The surface that the nanobody covered on its target, a DUF1905 domain-containing protein from Actinomycetota, was formed by several strands and their neighbouring loops. It was rich in aromatic side chains and prolines, with charged residues among them. All structures here were generated by modelling, and all effects on binding were predicted by scoring them rather than measured.

Target sequence: MSAAFTFTATVWLWNGDSAWHFISLPEDVADEIEAITHGHTRGFGSVPVEVRSADVTWKTSIFPDRKSGTYLLPLKKQVRQDLGGCEEDSRVTVTVRIREM

Starting nanobody: QVQLQESGGGLVQAGESLRLSCAASGGTSDILRMGWFRQAPGKEREFVASIYVLWGTTYAMDFVKGRFTISRDNSKNTLYLQMNSLKPEDTAVYYCAADPIFPASEDENSNDYWGQGTQVTVSS

Computed backbone of the complex, before any changes:
């Protein structure tokens, strides 16, 4: 069982045609994840995670964003439905656990 | 499934320019970002520059900033790297890569797609 990080973040939309929904990890959480995963990532540096919010658990990846210095966590449609909405500007509390690297 | 094919590499003299192209085909509608990486002999592959496909935001590493410009033609699904003021230190195989938004945890550690690479050789 790897490290787990709990935080609350605000949902934002990617302004593309697909209306992709994301939350951004807080800087302190991002720094810890970077430290844990340094030297063990490939390509763009995406990190596989398991995410829990309330009674919903799902698997995804978080994406490092070089400009902001943090990670983006996508919220796919099924997950948003299971959580009861997760629209733009909603606040969600999640626990993120790093999976196998 | 995305396929990437680089072109435009070659042999040039220091100070000259090259333009690399990367044609993307297949299921490209859900690509978060594309980018260029390079690998010099005896070194690890290193990131050069990236662009977010939908809104066009770019990022380039300091060692190429001001000399290399990444761009993309969305209508042709083609990524470009304009390389100006080339130096012998830029000699490497250049790889095009794509980072899809569908991070299936069941599929792979990395969801990146890679081209086969194109050689750039800069002589002094």
């Amino acid at each position: 069982m790897s490290a787990a990080f709990t935080f609350t973040a605000t949902v934002w939309l990617w302004n593309g045609d697909s209306a992709w929904h994301f939350i951004s990890l807080p800087e302190d959480v991002a720094d810890e994840i970077e430290a844990i995963t340094h030297g063990h990532t490939r390509g763009f540096g995406s990190v596989p995670v398991e995410v829990r919010s309330a009674d919903v658990t799902w698997k995804t990846s978080i994406f490092p964003d070089r400009k902001s210095g943090t990670y983006l966590l996508p919220l796919k449609k099924q997950v948003r439905q299971d959580l009861g909405g997760c629209e733009e500007d909603s606040r969600v509390t999640v626990t993120v656990r790093i999976r196998e690297m | 499934q995305v396929q990437l094919q680089e072109s435009g590499g070659g042999l040039v003299q220091a100070g000259e320019s090259l333009r690399l192209s990367c044609a993307a085909s297949g299921g490209t509608s859900d690509i978060l970002r594309m980018g260029w990486f390079r690998q010099a002999p005896g070194k690890e592959r290193e990131f050069v520059a990236s662009i977010y496909v939908l809104w066009g935001t770019t990022y380039a590493m300091d060692f190429v900033k001001g000399r290399f410009t990444i761009s993309r033609d969305n209508s042709k699904n083609t990524l470009y790297l304009q390389m100006n003021s080339l130096k012998p230190e830029d000699t490497a195989v250049y790889y095009c890569a794509a980072d899809p938004i569908f991070p299936a945890s069941e599929d792979e550690n990395s969801n990146d797609y890679w081209g086969q690479g194109t050689q750039v050789t800069v002589s002094s």

Residues are numbered sequentially along each chain, not by an antibody scheme. At the start, binder L32 in CDR1 and I101 in CDR3 lay against an aromatic patch that included target W20 and F63, while CDR2 met target W14, D65 and R66. Target F44 was surrounded by binder R33, F37, A97 and D99. Each variant was made from the working design, the best found up to that point, and compared with it.

Y52R, in CDR2, weakened predicted binding. The tyrosine had rested against target W14 and hydrogen-bonded to target D65. Arginine still reached W14 and formed a salt bridge with D65, so the charge pair was apparently a poor exchange for an aromatic ring with a well-placed hydroxyl.

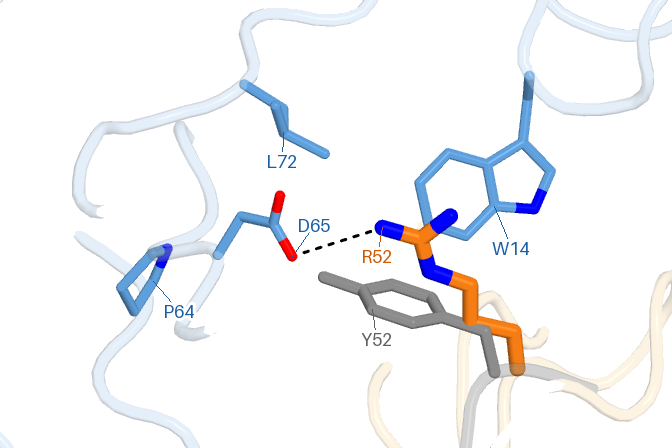
Y52R near target W14, P64, D65 and L72, with the old side chain gray, the new one orange and target residues blue. Dashes in these pictures mark polar contacts in a single prediction; the text counts only contacts that most of the models share.

The CDR1 replacement R33I was inferior by the score. Isoleucine preserved the contact with target F44 but could not reproduce arginine's hydrogen bond to the backbone of target P64. Binder Y52 bonded to that backbone instead, abandoning target D65, and binder D112 lost its bond to the F44 backbone. The arginine may therefore have helped to organise its neighbours.

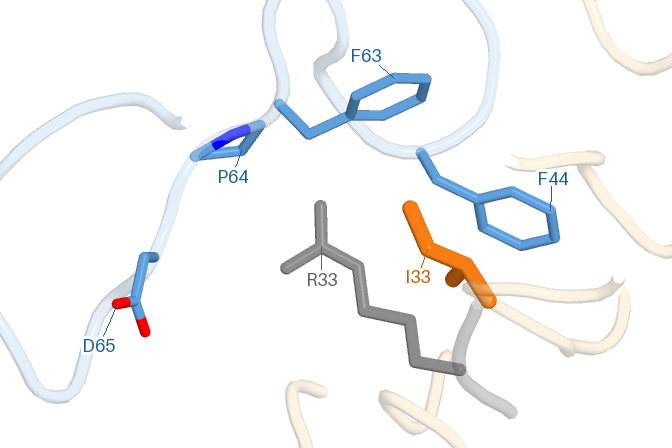
R33I with target F44, F63, P64 and D65.

With I101V, in CDR3, predicted binding was essentially unchanged. The shorter valine no longer reached target F63 but still met W20, F22 and P74, which seemed to be enough hydrophobic contact to compensate.

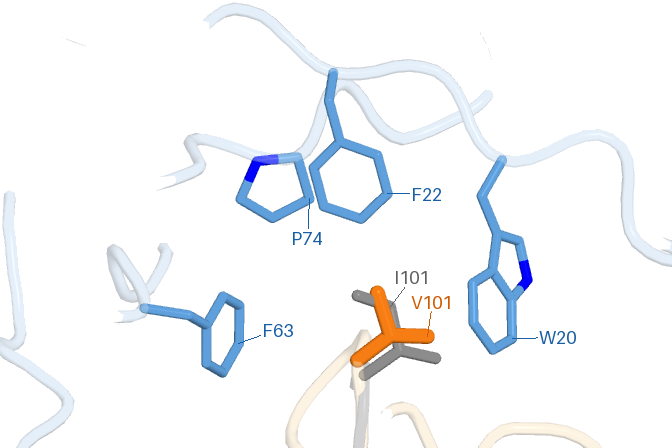
I101V among target W20, F22, F63 and P74.

S105T, also in CDR3, left the score about level. Neither serine nor threonine was in steady contact with the target, so the added methyl group had little to act on.

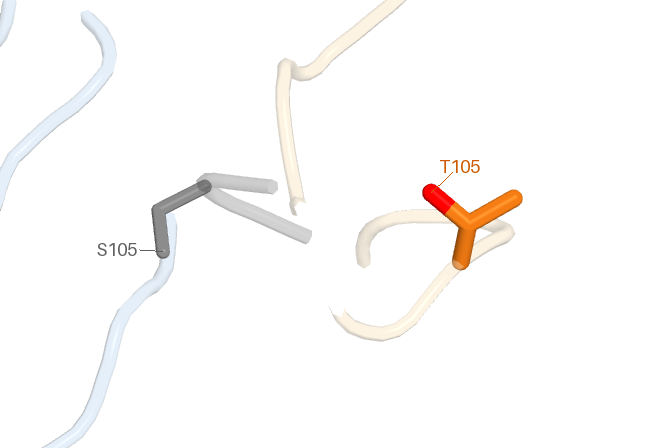
S105T, with the old binder laid onto the new pose and no target residue close enough to draw.

The CDR1 pair L32V+R33F made little difference to predicted binding. Valine kept target F63 but lost W20. Phenylalanine gave up the backbone hydrogen bond and lay against target F44, F63 and P64, while binder Y52 lost its bond to target D65. The broader aromatic contact may have offset these losses, although neither replacement was tested alone.

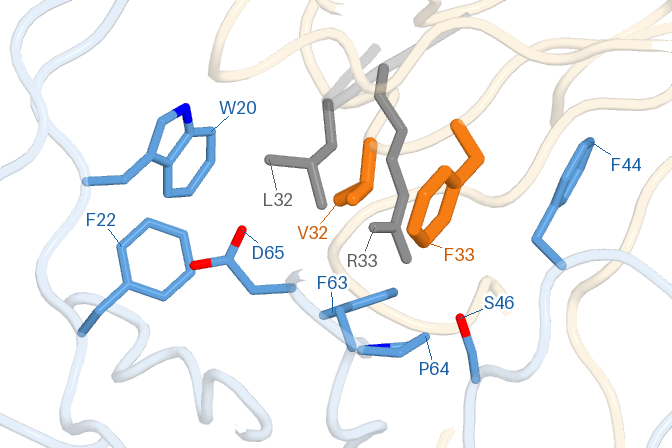
L32V+R33F with target W20, F22, F44, S46, F63, P64 and D65.

For R33M+A97F, predicted binding was far weaker. The nanobody could not be placed reliably, so no new contacts could be read. Methionine removed the group that had bonded to target P64, and phenylalanine put a large ring where a CDR3 alanine already touched target F44. Crowding was plausible, but either change could have been responsible.

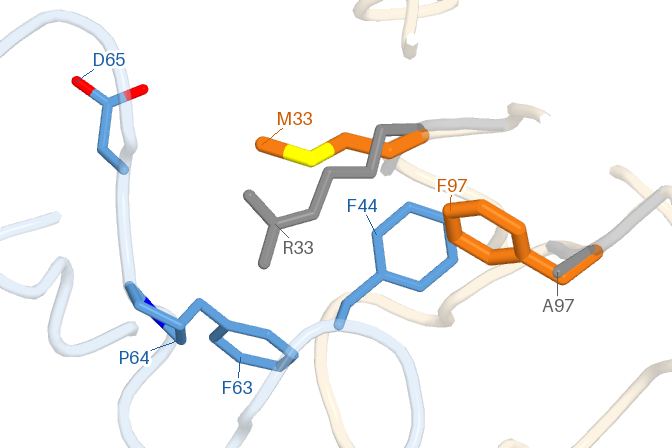
R33M+A97F laid onto the earlier design's pose, with target F44, F63, P64 and D65.

G35V+D112F proved far inferior by the score, and the modelled binding position was uncertain. G35 in CDR1 had only grazed target F44, whereas D112 in CDR3 had hydrogen-bonded to its backbone. Added bulk and the loss of a polar partner might both have disturbed the fit around this target loop.

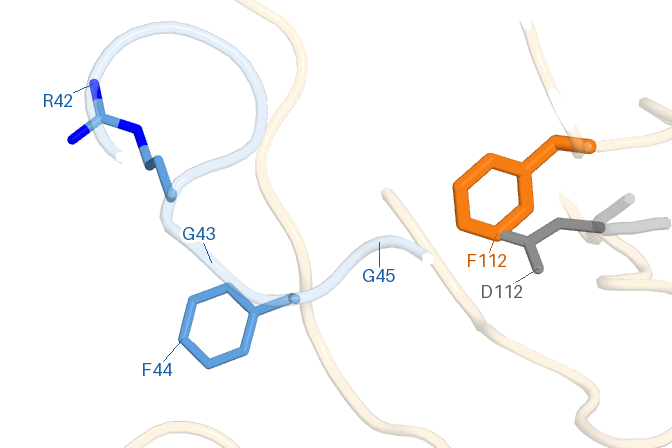
D112F beside target R42, G43, F44 and G45.

Combining L32F+Y52R gave weaker predicted binding. Phenylalanine kept target F63 and exchanged W20 for F22. Arginine again paired with target D65, this time without touching W14, and binder F47 lost target R66. Because Y52R had been unfavourable alone, the result said little about L32F itself.

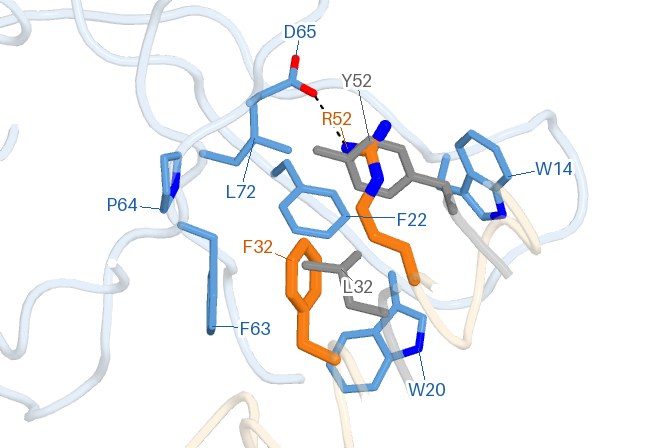
L32F+Y52R with target W14, W20, F22, F63, P64, D65 and L72.

R33H+I101P was far inferior by the score and yielded no dependable arrangement of the complex. The original residues had engaged target F44 and P64 on one hand and the aromatic patch on the other. Histidine has less reach than arginine, and proline could have reshaped CDR3, but these effects could not be separated.

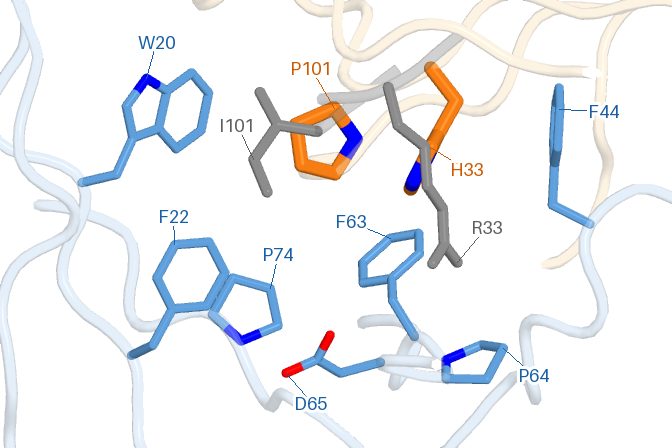
R33H+I101P with target W20, F22, F44, F63, P64, D65 and P74.

Predicted binding was weaker with S29N+R33I. In CDR1, the faint contact of S29 with target W20 disappeared. Isoleucine behaved much as it had alone: it kept target F44 and lost the bond to P64, and binder Y52 again switched from target D65 to the P64 backbone. The asparagine offered no evident rescue.

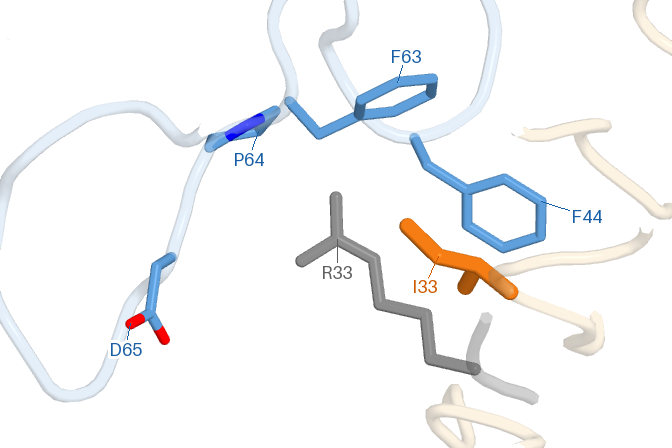
R33I alongside target F44, F63, P64 and D65.

The single replacement Y52M was inferior by the score. The flexible methionine held no steady contact, forfeiting both target W14 and the hydrogen bond to D65. Together with Y52R, this suggested that the site suited tyrosine's combination of a flat ring and a polar tip.

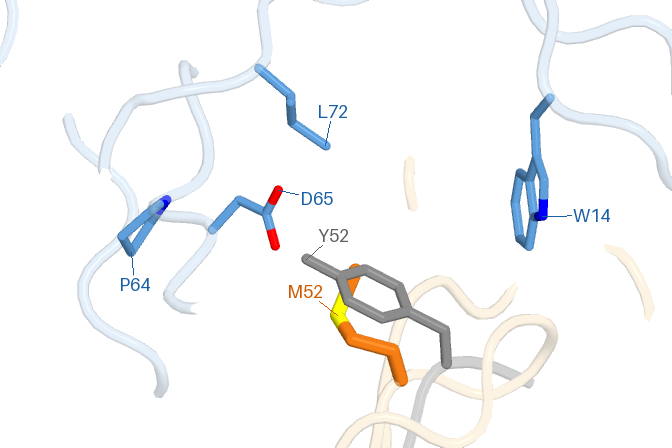
Y52M near target W14, P64, D65 and L72.

W55F+N109I had no appreciable effect on predicted binding. In CDR2, the smaller ring retained target W14 and also touched N15, so tryptophan appeared dispensable. Position 109 in CDR3 stayed at the fringe, only brushing target P48 and E100 before, and those residues and target R99 afterwards.

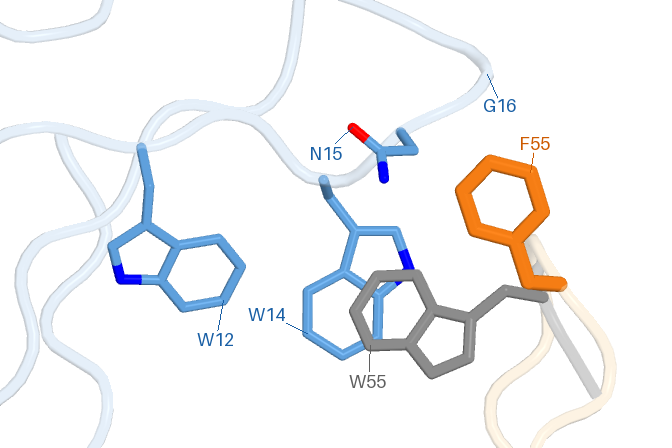
W55F with target W12, W14, N15 and G16.

I101L strengthened predicted binding. Leucine touched the same target residues as isoleucine, namely W20, F22, F63 and P74, so the contacts alone did not explain the gain. It branches farther from the backbone than isoleucine or valine and may have fitted the aromatic patch more comfortably. This variant became the working design.

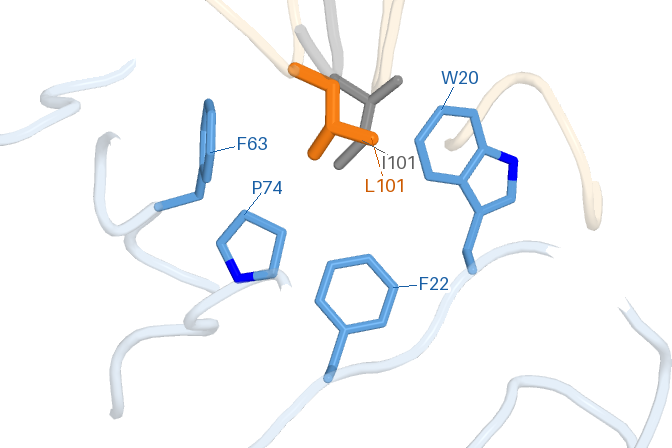
I101L among target W20, F22, F63 and P74.

On that background, A97I+D107Q made predicted binding far weaker. Isoleucine touched target G43 as well as F44, but binder L101 lost target F63. Glutamine, also in CDR3, gave up the salt bridge that D107 made with target K59 in the working design. As with A97F, a larger residue at 97 may have displaced the interface, though the lost charge pair could also have contributed.

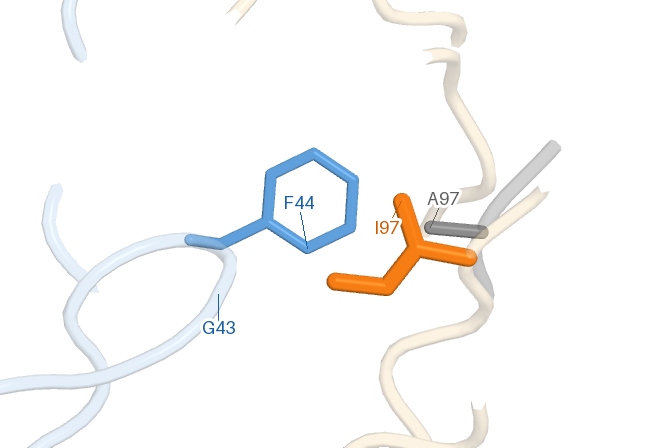
A97I beside target G43 and F44.

W55Y+D99E was superior by the score. Tyrosine kept target W14, relinquished the contacts with W20 and F22 that tryptophan had in the working design, and hydrogen-bonded to both the backbone and side chain of target N15. The longer glutamate in CDR3 stayed against target F44 and F63 but lacked aspartate's bond to S46. The new bonds to N15 may have helped, but the credit could not be divided. Both replacements were carried forward.

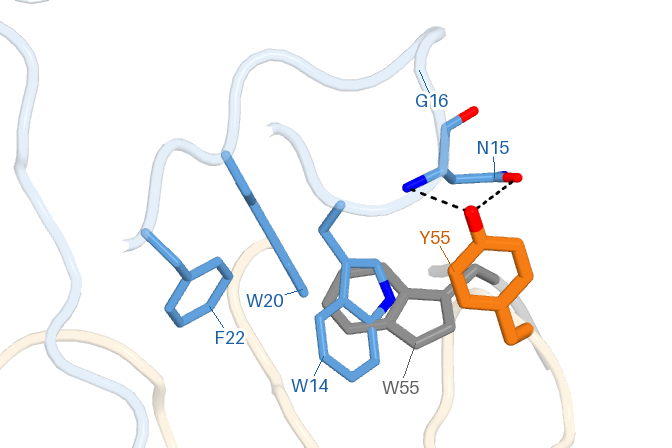
W55Y with target W14, N15, G16, W20 and F22.

Predicted binding held roughly steady with L54I in CDR2. Isoleucine added target G16 and W20 to leucine's contacts with W14 and N15, while binder Y55 lost its bond to the N15 side chain. The changes perhaps cancelled, and leucine was retained.

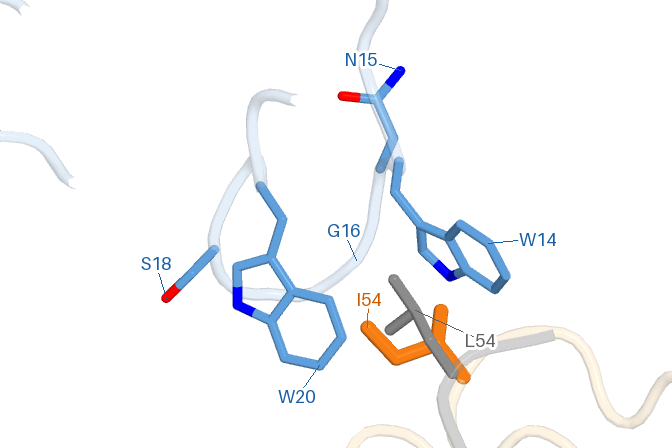
L54I with target W14, N15, G16, S18 and W20.

M34E+Y55H gave stronger predicted binding. Histidine kept target W14 but lost the bonds to N15, and position 34 in CDR1 only skimmed target F44 before and after. The gains lay elsewhere, as binder D30 met target W20 and binder L32 met target W14, suggesting a small resettling of CDR1. Position 34 usually points into a nanobody's core, so a glutamate there could carry a folding cost. The pair entered the working design.

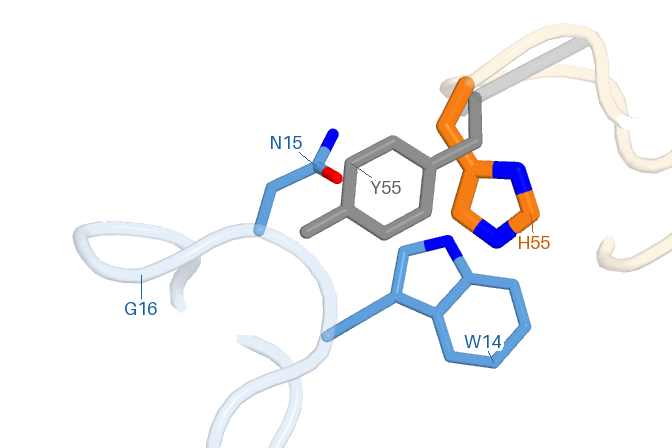
Y55H near target W14, N15 and G16.

The CDR3 pair D107W+N109T scored about the same as the working design. Position 107 now had only marginal contact with target K59, whichever residue it held. Threonine touched target M101, replacing asparagine's contact with P48 and its bond to the M101 backbone. This edge of the interface seemed tolerant, and neither replacement was kept.

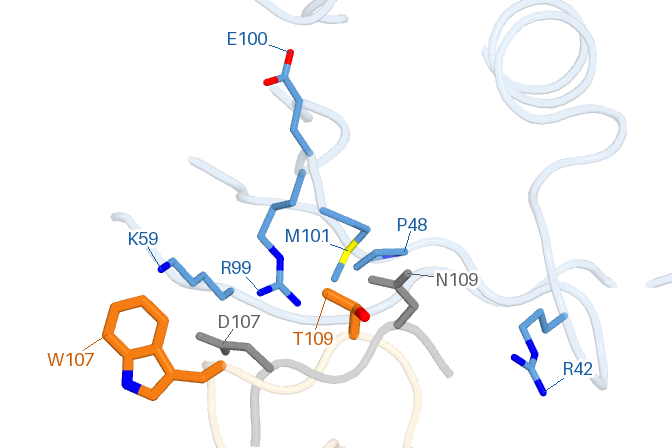
D107W+N109T with target R42, P48, K59, R99, E100 and M101.

With L54I+H55Y, predicted binding was weaker. Isoleucine met target W14 and W20 just as leucine had, and tyrosine regained contact with target N15 and a bond to its backbone, so the contacts did not account for the decline. Since L54I had earlier been neutral, histidine may have been preferable at 55 in this setting, but that change was not isolated.

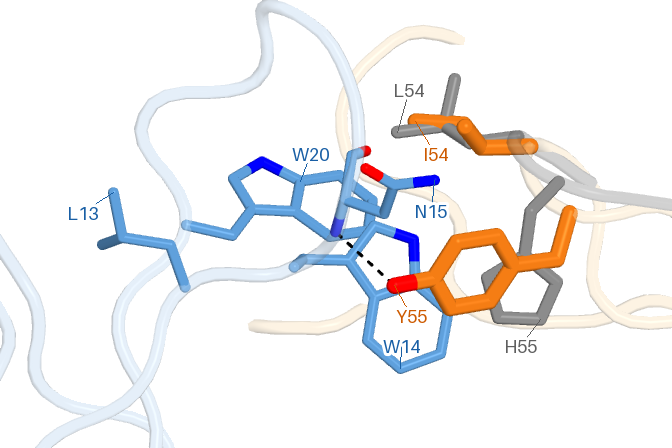
L54I+H55Y with target L13, W14, N15 and W20.

The best design overall was the one reached with M34E+Y55H, which differed from the start by M34E+W55H+D99E+I101L. Its predicted binding was far stronger than that of the starting nanobody, and its interface was modelled with confidence.

Final nanobody: QVQLQESGGGLVQAGESLRLSCAASGGTSDILREGWFRQAPGKEREFVASIYVLHGTTYAMDFVKGRFTISRDNSKNTLYLQMNSLKPEDTAVYYCAAEPLFPASEDENSNDYWGQGTQVTVSS

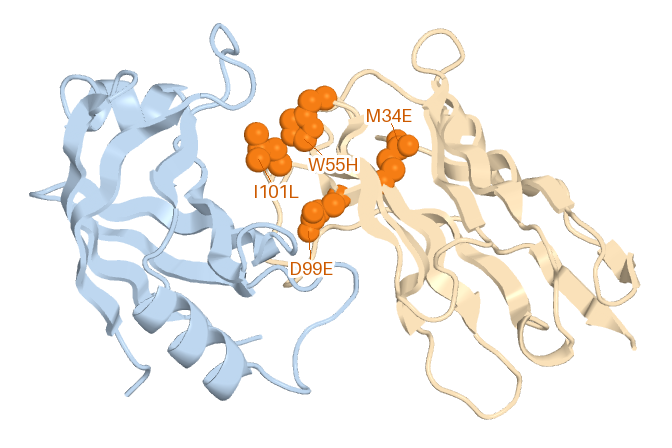
The whole final complex, with the target pale blue, the binder pale orange and the side chains that differ from the start as orange spheres.

For this target, the predictions favoured hydrophobic side chains of the right shape against its aromatic surface, supported by specific hydrogen bonds. Leucine at binder position 101, facing target W20, F22, F63 and P74, was the one improvement shown in isolation, and L32 covered the adjoining surface. Tyrosine was preferred at 52, where it met target W14 and D65. Arginine at 33 linked target F44 to the P64 backbone, and only phenylalanine, accompanied by L32V, matched it.

Target W14 was also served by an aliphatic residue at binder position 54 and a ring at 55, which was histidine in the best design. Around target G43 and F44, that design kept framework F37 and W114, a small A97 and E99, while its F47 and Y59 met target R66. The benefits of E34, H55 and E99 were seen only in pairs, and peripheral positions 105 and 109 offered no predicted gain.

The predictions argued against isoleucine at 33 and against arginine or methionine at 52. They also advised caution with added bulk at 35, 97 or 112 beside target F44 and with proline at 101, although each of these was tried only alongside another replacement. An extra salt bridge or hydrogen bond was not in itself enough to make predicted binding stronger.